Researcher: The target is Arabidopsis thaliana chloroplastic biotin--protein ligase 1 (HCS1): AMESDASCSLVLCGKSSVETEVAKGLKNKNSLKLPDNTKVSLILESEAKNLVKDDDNSFNLSLFMNSIITHRFGRFLIWSPRLSSTHDVVSHNFSELPVGSVCVTDIQFKGRGRTKNVWESPKGCLMYSFTLEMEDGRVVPLIQYVVSLAVTEAVKDVCDKKGLPYIDVKIKWPNDLYVNGLKVGGILCTSTYRSKKFNVSVGVGLNVDNGQPTTCLNAVLKGMAPESNLLKREEILGAFFHKFEKFFDLFMDQGFKSLEELYYRTWLHSEQRVIVEDKVEDQVVQNVVTIQGLTSSGYLLAVGDDNQMYELHPDGNSFDFFKGLVRRKI

The starting minibinder is: MTIKIRFKIEGIKMQLRTEIEVSDPEELAEIFRYLLELAEWYWAMEVEIEVEVEENGKTYKFTIKVSDPEEALRILEEIIKRIKEL

The predicted pose of the binder on its target:
């Protein structure tokens, strides 16, 4: 189906009666909108009990909600079997949704109307987006690192609890997740400053059980423990919010420094040497630097052969460590 | 008076956008100062701010695109003066 004016059904699910009453209010007012005037039908979970019967790999709302022990994040869920963007759902409706609401879909597609490239995520990917608020714009982009850490720790926690082997999920700066040199996930963050607060929307994609295009967590597990139970998207998402809420509280109270040691254990770039090109008097000068970690602004901290500390920036076109702009010592 | 401000910087592959609507021009100086501090913090190469004012059925638009934060602040202060004269 190309650029049809199809309706979109969003199933609303709350952890407790408080969130359930929010869902009823949203439905009664038909308060949620999507871009491009896509028509939206809001459905309460209690009304949707037959919708998942024909799909053996649909996101299990009850399993997820039973796992939630958080006080803020993940307590209000929006689900649809197919969406163009979970991120759009939460970002466009930020003020209507409880902060910490999550949108999940089984299939996320890209491509509108008649571009040649209609792309869909494979089924089995965990595709979700959620919201938060922050006040200090200087640390807002660091939330990507807190989210990355929470994903890696959630996978570890689920594996530990199920007696599965450790899956070594690594973080590639700034917002990609890797296993065995292959990308298994990514993070997208946006924010809008309104009324002296940053409304932050976080999107996450994680290859849990999809068959393509790269590897997924369950493929790695089958190679390590072929007869064991496999990971479920619902378990990982529940563990994610548990870890994230704790890390977010630490981050907001004590800054990212409180998480750094744990973060660097999962990081690909410890002591990585990179070549940085600088322009000096219209000449390109190459320097070798060694990555040490993150600066307070969230860029790469590196040391040069001159024993000076530098902050490395991407060139603004694409992520490329070798194109980072070298600034000055902190 | 309705004043809309549009500002965008990119910090660590994360866009920080401002779409503010205010009715009191006395708030503008603090808002602009904060936005320029963020631009400097993230080493923005160029500052672009769009200010749109609606007053008495007329629309006034001011756009700033400069590479120097101190020049941007000076120009923004002049824009605030002009807005207060509307």
């Amino acid at each position: 189906a190309m650029e049809s004016d199809a309706s979109c059904s969003l199933v609303l699910c709350g952890k407790s009666s408080v969130e359930t009453e929010v869902a009823k209010g949203l439905k009664n007012k038909n308060s949620l909108k999507l871009p491009d005037n896509t028509k939206v039908s809001l459905i309460l979970e209690s009304e949707a009990k037959n919708l998942v019967k024909d799909d053996d790999n649909s996101f299990n709302l009850s399993l997820f909600m039973n796992s939630i022990i958080t006080h803020r994040f993940g307590r209000f869920l929006i689900w649809s079997p197919r969406l163009s963007s979970t991120h759009d759902v939460v970002s466009h409706n930020f003020s209507e949704l409880p902060v910490g609401s999550v949108c999940v879909t089984d299939i996320q597609f890209k491509g509108r109307g008649r571009t040649k490239n209609v792309w869909e995520s494979p089924k089995g990917c965990l595709m979700y987006s959620f919201t938060l608020e922050m006040e200090d714009g200087r640390v807002v982009p660091l939330i990507q690192y807190v989210v990355s850490l929470a994903v890696t720790e959630a996978v570890k926690d689920v594996c530990d609890k199920k007696g599965l082997p450790y899956i070594d999920v690594k973080i590639k700066w700034p917002n990609d997740l890797y296993v065995n040199g292959l990308k298994v996930g990514g993070i997208l963050c946006t924010s809008t400053y309104r009324s002296k607060k940053f409304n932050v929307s976080v999107g996450v994609g994680l290859n849990v059980d999809n068959g393509q295009p790269t590897t997924c967590l369950n493929a790695v597990l089958k190679g390590m423990a072929p007869e064991s139970n496999l990971l479920k998207r619902e378990e990982i998402l529940g563990a994610f919010f548990h870890k994230f809420e704790k890390f977010f509280d630490l981050f907001m109270d004590q800054g990212f420094k409180s998480l750094e040691e744990l973060y660097y254990r999962t990081w690909l770039h410890s002591e990585q040497r990179v070549i940085v090109e600088d322009k000096v008097e219209d000449q390109v000068v190459q320097n070798v630097v060694t990555i040490q970690g993150l600066t307070s602004s969230g860029y790469l901290l590196a040391v040069g052969d001159d024993n000076q500390m530098y902050e490395l920036h991407p060139d603004g076109n694409s992520f490329d460590f070798f194109k980072g702009l070298v600034r000055r010592k902190i | 008076m309705t004043i809309k401000i549009r500002f965008k910087i990119e910090g660590i592959k994360m866009q920080l956008r401002t779409e503010i609507e205010v009715s009191d021009p006395e708030e503008l100086a603090e808002i602009f100062r904060y936005l320029l501090e963020l631009a400097e913090w993230y080493w923005a190469m160029e500052v672009e701010i769009e200010v749109e004012v609606e007053e008495n059925g007329k629309t006034y638009k001011f756009t700033i695109k400069v590479s120097d934060p101190e020049e941007a602040l000076r120009i923004l202060e002049e824009i605030i003066k002009r807005i207060k004269e509307l």

Modeller: All structures and binding effects here come from computational prediction, not laboratory measurement.

Researcher: The first step puts serine in place of the binder's Glu19 and isoleucine in place of Trp43. Glu19, on strand 2, grazes target Tyr193 and Arg194; Trp43, in a loop, hydrogen-bonds to target Glu311 and rests against His313. What is the expected outcome?

Modeller: Binding is likely much impaired. No reliable bound arrangement emerges, so contacts cannot show which swap is responsible. The start remains the parent, the best design so far.

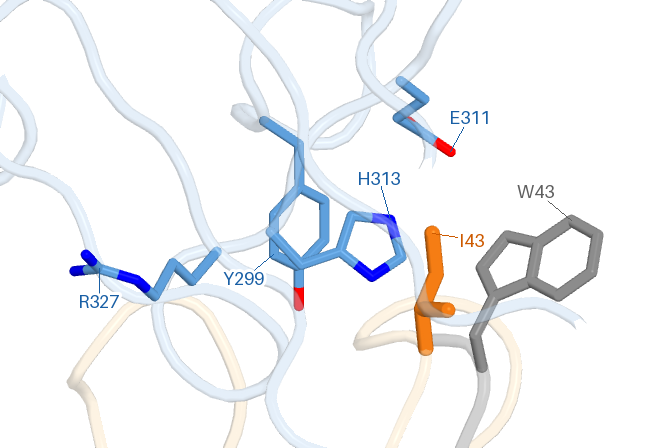
Isoleucine (new, orange) in place of Trp43 (old, gray), with target Tyr299, Glu311, His313 and Arg327 in blue. Here and below, any dashes link polar atoms that lie close in one sampled model; a bond that most other predictions lack is treated as absent in the text.

Researcher: On strand 2, Arg17 pairs its backbone with target Ser191 and Tyr193. Does histidine in place of Arg17 weaken binding?

Modeller: No, predicted binding is about the same, and the parent stays. Histidine keeps both pairings, probably because they need no particular side chain.

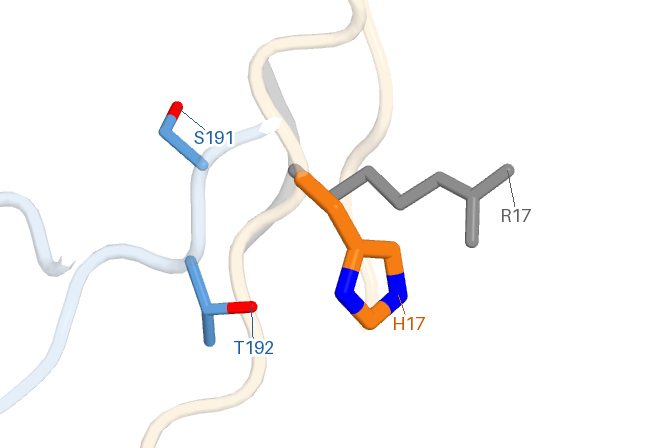
Histidine in place of Arg17, with target Ser191 and Thr192.

Researcher: Gly11, on strand 1, only brushes target Pro141 and Tyr299. Is the binder better or worse with valine in place of Gly11?

Modeller: Better, by prediction, making this the parent. Valine sits against target Pro141, probably supplying nonpolar contact that glycine cannot.

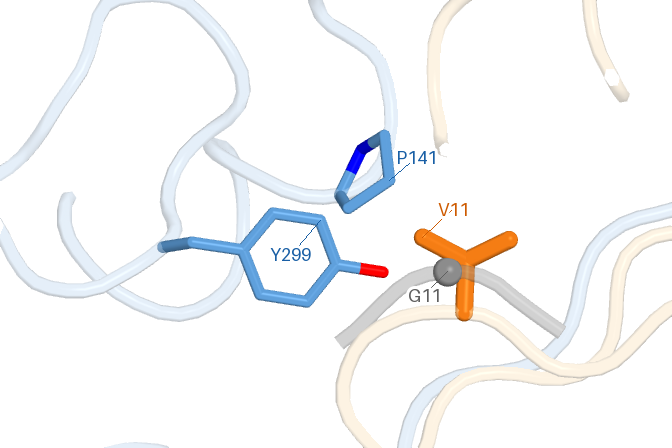
Valine in place of Gly11, with target Pro141 and Tyr299.

Researcher: Helix 1 takes asparagine in place of Tyr34, tyrosine in place of Trp41 and glutamate in place of Tyr42. The old side chains hydrogen-bond to the target backbone at Gly137 or Arg138, and between them touch Pro141, Tyr193, Phe198 and Ser297. Does affinity fall?

Modeller: Yes, predicted affinity falls sharply, so the parent stays. The binder has no dependable placement, perhaps because these aromatics anchor it together.

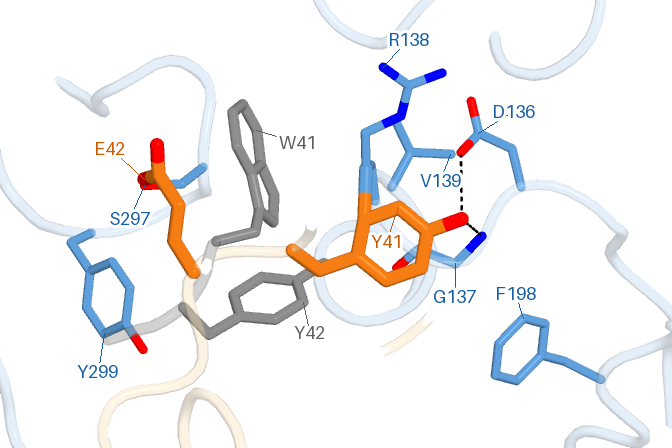
Glutamate in place of Tyr42 and tyrosine in place of Trp41, with target Gly137, Arg138 and Ser297.

Researcher: Tyr42 also contacts target Tyr299, while Trp43 now touches target His313 and Arg327. What is expected from aspartate in place of Tyr42 and serine in place of Trp43?

Modeller: Likely weaker binding, so neither is kept. Aspartate hydrogen-bonds to target Tyr299 and serine to Arg328, but these bonds apparently cannot replace the aromatic packing.

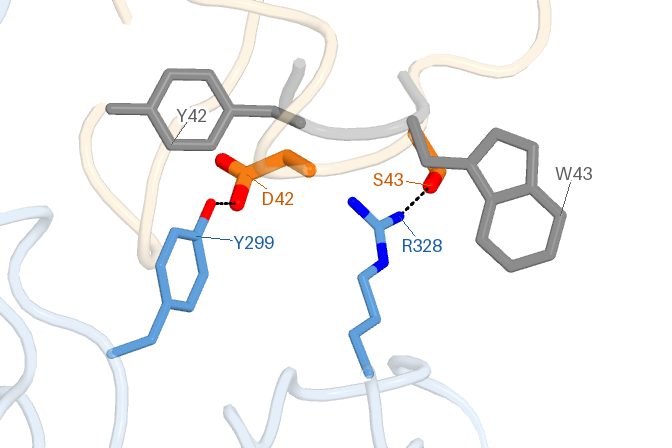
Aspartate in place of Tyr42 and serine in place of Trp43, with target Tyr299 and Arg328 and the old binder overlaid on the new pose.

Researcher: Met14, on strand 2, nestles among target Val140, Pro141, Ile143, Cys189 and Thr190; Tyr34 meets target Gly137, Tyr193 and Phe198. Do glutamine in place of Met14 and leucine in place of Tyr34 weaken binding?

Modeller: Yes, it is predicted weaker, and the parent stands. Glutamine hydrogen-bonds to target Gln144 and Cys189, while leucine retains only Tyr193. Lost nonpolar contact at either position could be responsible.

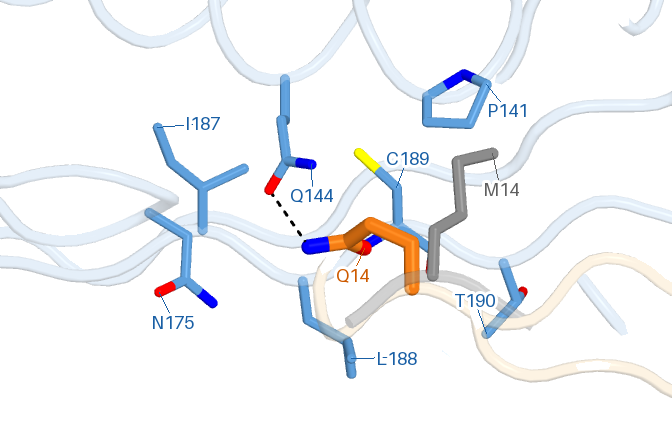
Glutamine in place of Met14, with target Pro141, Gln144 and Cys189.

Researcher: Next come methionine in place of Ile12, glutamate in place of Gln15 and tryptophan in place of Tyr34. Loop residue Ile12 lies against target Pro141, Trp173, Pro174, Gly298 and Tyr299; Gln15 pairs with the backbone of target Ser191. Better or worse?

Modeller: A better binder in the prediction, and all three carry forward. Methionine keeps those contacts except Pro174, and glutamate adds target Thr190. Tryptophan loses the Gly137 bond but still covers target Tyr193 and Phe198. Its broader ring may suit that aromatic patch, though no swap is isolated.

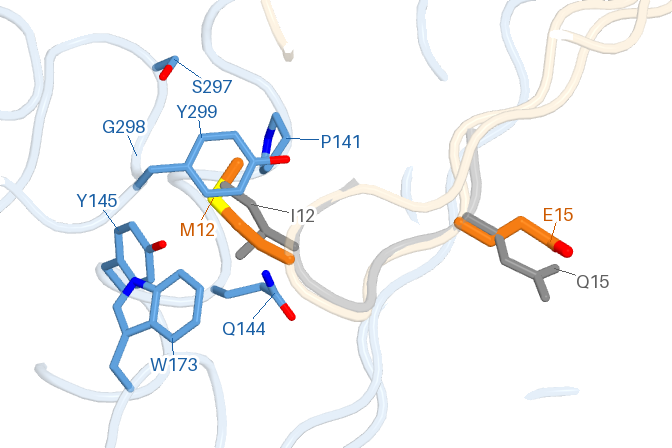
Methionine in place of Ile12 and glutamate in place of Gln15, with target Pro141, Trp173 and Tyr299.

Researcher: Thr18, on strand 2, touches target Tyr193, and Leu38, on helix 1, touches target Gly137. Do isoleucine in place of Thr18 and glutamine in place of Leu38 reduce affinity?

Modeller: Yes, computed affinity drops greatly, so both are discarded. Isoleucine keeps Tyr193, and glutamine hydrogen-bonds to the target backbone at Gly137 and Arg138. Taking that amide out of water may cost more than the bonds repay.

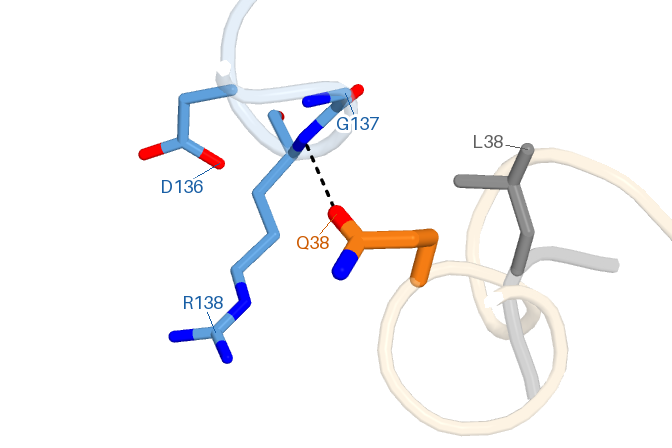
Glutamine in place of Leu38, with target Asp136, Gly137 and Arg138.

Researcher: Arg17 now also touches target Thr192, and Trp34 covers the aromatic patch. What should threonine in place of Arg17 and lysine in place of Trp34 do?

Modeller: Binding is likely impaired, and the parent stays. Threonine preserves the backbone pairing without touching Thr192, while lysine finds no lasting contact. Losing the ring is the likelier cause.

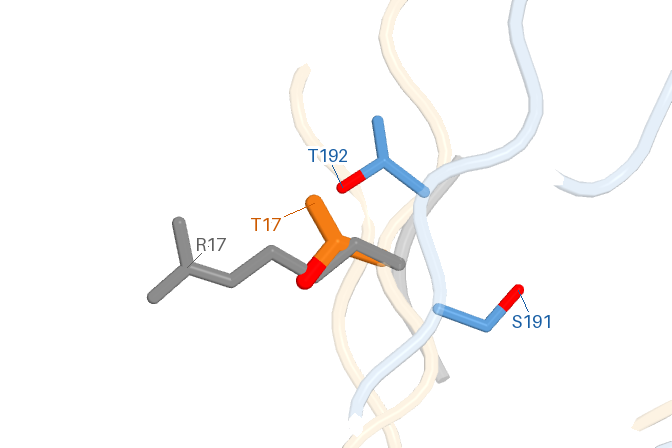
Threonine in place of Arg17, with target Ser191 and Thr192.

Researcher: Thr18 meets target Tyr193, and Trp43 lies along target His313, Leu325, Val326 and Arg327. Is binding weaker with tryptophan in place of Thr18 and glutamine in place of Trp43?

Modeller: Yes, far weaker as modelled, so neither is kept. Trp18 adds target Thr192 and Phe198, and Gln43 hydrogen-bonds to target Glu311 and Arg327 while keeping most neighbours. Those contacts do not explain the drop; bulk at 18 or the missing ring at 43 might.

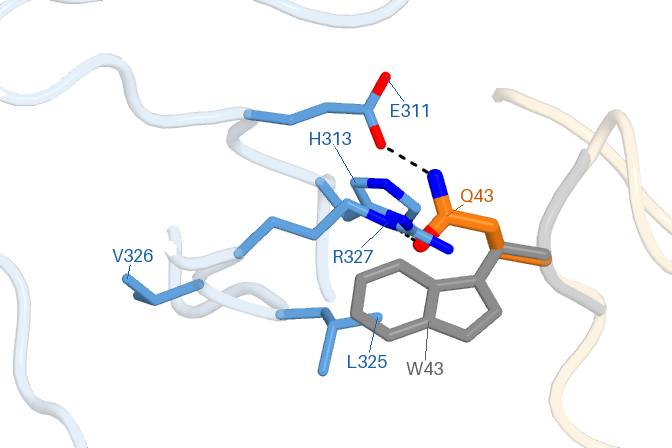
Glutamine in place of Trp43, with target Glu311, His313, Leu325 and Arg327.

Researcher: On strand 2, Leu16 touches only target Val140, and Thr18 only Tyr193. Do isoleucine in place of Leu16 and valine in place of Thr18 make a better or worse binder?

Modeller: A better one, by prediction, and it becomes the parent. Isoleucine adds target Pro141, Ser191 and Phe198, while valine keeps Tyr193. Both are nonpolar and beta-branched, which plausibly suits a strand lying on a hydrophobic surface.

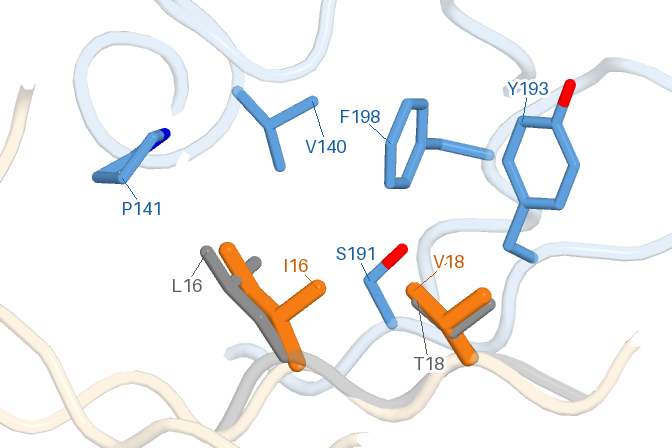
Isoleucine in place of Leu16 and valine in place of Thr18, with target Val140, Pro141, Tyr193 and Phe198.

Researcher: Those positions now take tryptophan in place of both Ile16 and Val18, along with isoleucine in place of Met12, beside target Trp173 and Tyr299. Does affinity decrease?

Modeller: Yes, predicted affinity decreases steeply, and the parent holds. Ile12 regains target Pro174, Trp16 trades target Phe198 for Gly137, and Trp18 keeps Tyr193. Binder Arg17 loses its backbone bond to Tyr193, suggesting that the large rings disturb strand pairing.

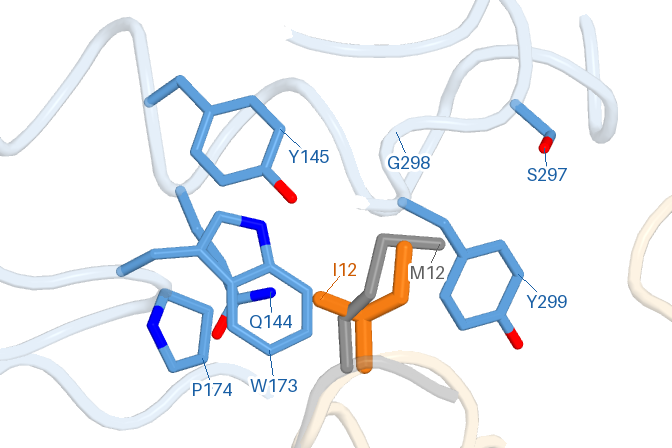
Isoleucine in place of Met12, with target Trp173, Pro174 and Tyr299.

Researcher: Glu15 pairs with the target backbone at Ser191, and Arg17 at Ser191 and Tyr193. What is expected from leucine in place of Glu15 and glutamine in place of Arg17?

Modeller: Binding is likely comparable, so the parent stays. The backbone bonds all persist, suggesting that neither charge matters much.

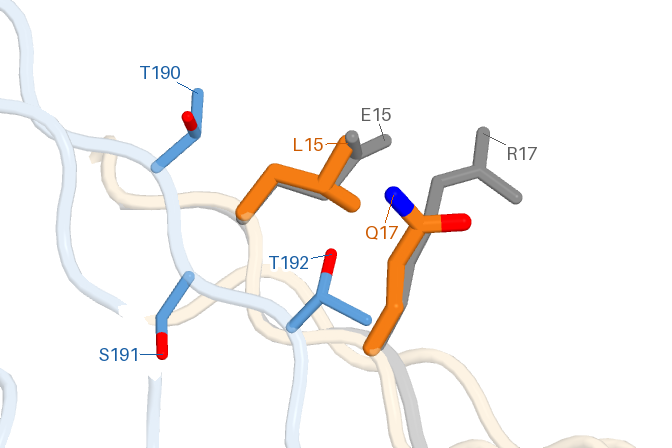
Glutamine in place of Arg17 and leucine in place of Glu15, with target Thr190, Ser191 and Thr192.

Researcher: Tyr42 engages target Gly137, Arg138, Pro141, Ser297 and Tyr299; Trp43 meets target His313, Leu325 and Arg327. Do alanine in place of Tyr42 and leucine in place of Trp43 weaken binding?

Modeller: Yes, predicted binding is much weaker, and both are dropped. Alanine keeps only a backbone bond to target Tyr299, and leucine touches only His313. Being nonpolar seems insufficient without the rings' reach.

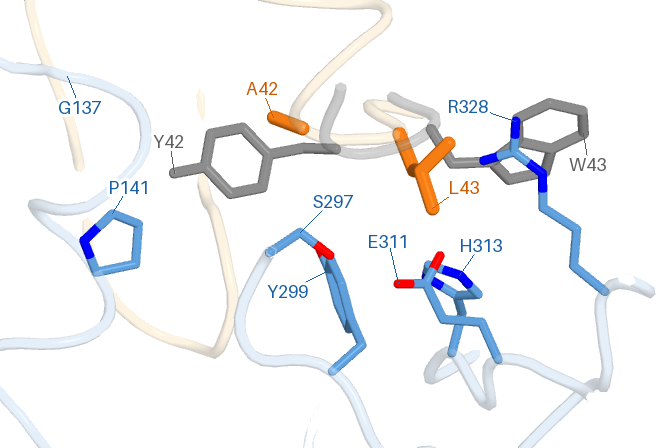
Alanine in place of Tyr42 and leucine in place of Trp43, with target Pro141, Tyr299 and His313.

Researcher: Which design ranks best overall?

Modeller: The one carrying Val11, Met12, Glu15, Ile16, Val18 and Trp34. It is predicted to bind far better than the start, with a confidently modelled interface.

Its sequence is: MTIKIRFKIEVMKMEIRVEIEVSDPEELAEIFRWLLELAEWYWAMEVEIEVEVEENGKTYKFTIKVSDPEEALRILEEIIKRIKEL

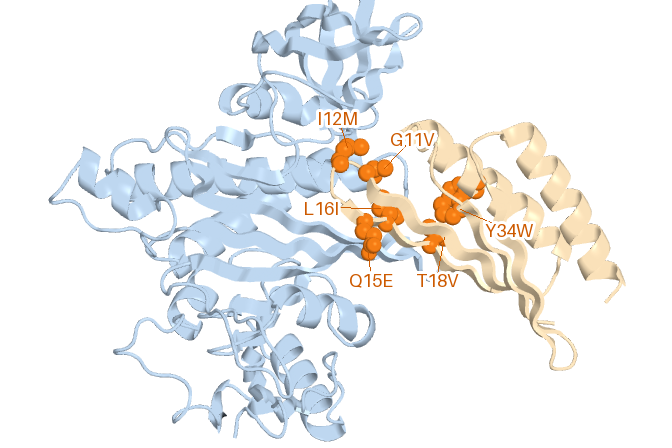
The final complex, with the target pale blue, the binder pale orange and side chains that differ from the start as orange spheres.

Researcher: What does this target want from a binder?

Modeller: The predictions favor a strand paired with target Ser191 and Tyr193 through binder positions 15 and 17, where the side chains can vary. Around it they favor nonpolar residues: Val11, Met12, Met14 and Ile16 surrounding target Pro141, and Val18 against target Tyr193. Only Val11 shows its benefit in isolation.

They also favor an aromatic at binder position 34 over target Tyr193 and Phe198, with Leu38, Trp41 and Tyr42 along the target's Gly137 and Arg138 loop, and Trp43 against target His313. Judging from combined swaps, they disfavor tryptophans at 16 and 18, smaller replacements for the aromatics, and polar residues at 14 or 38, even when new hydrogen bonds form.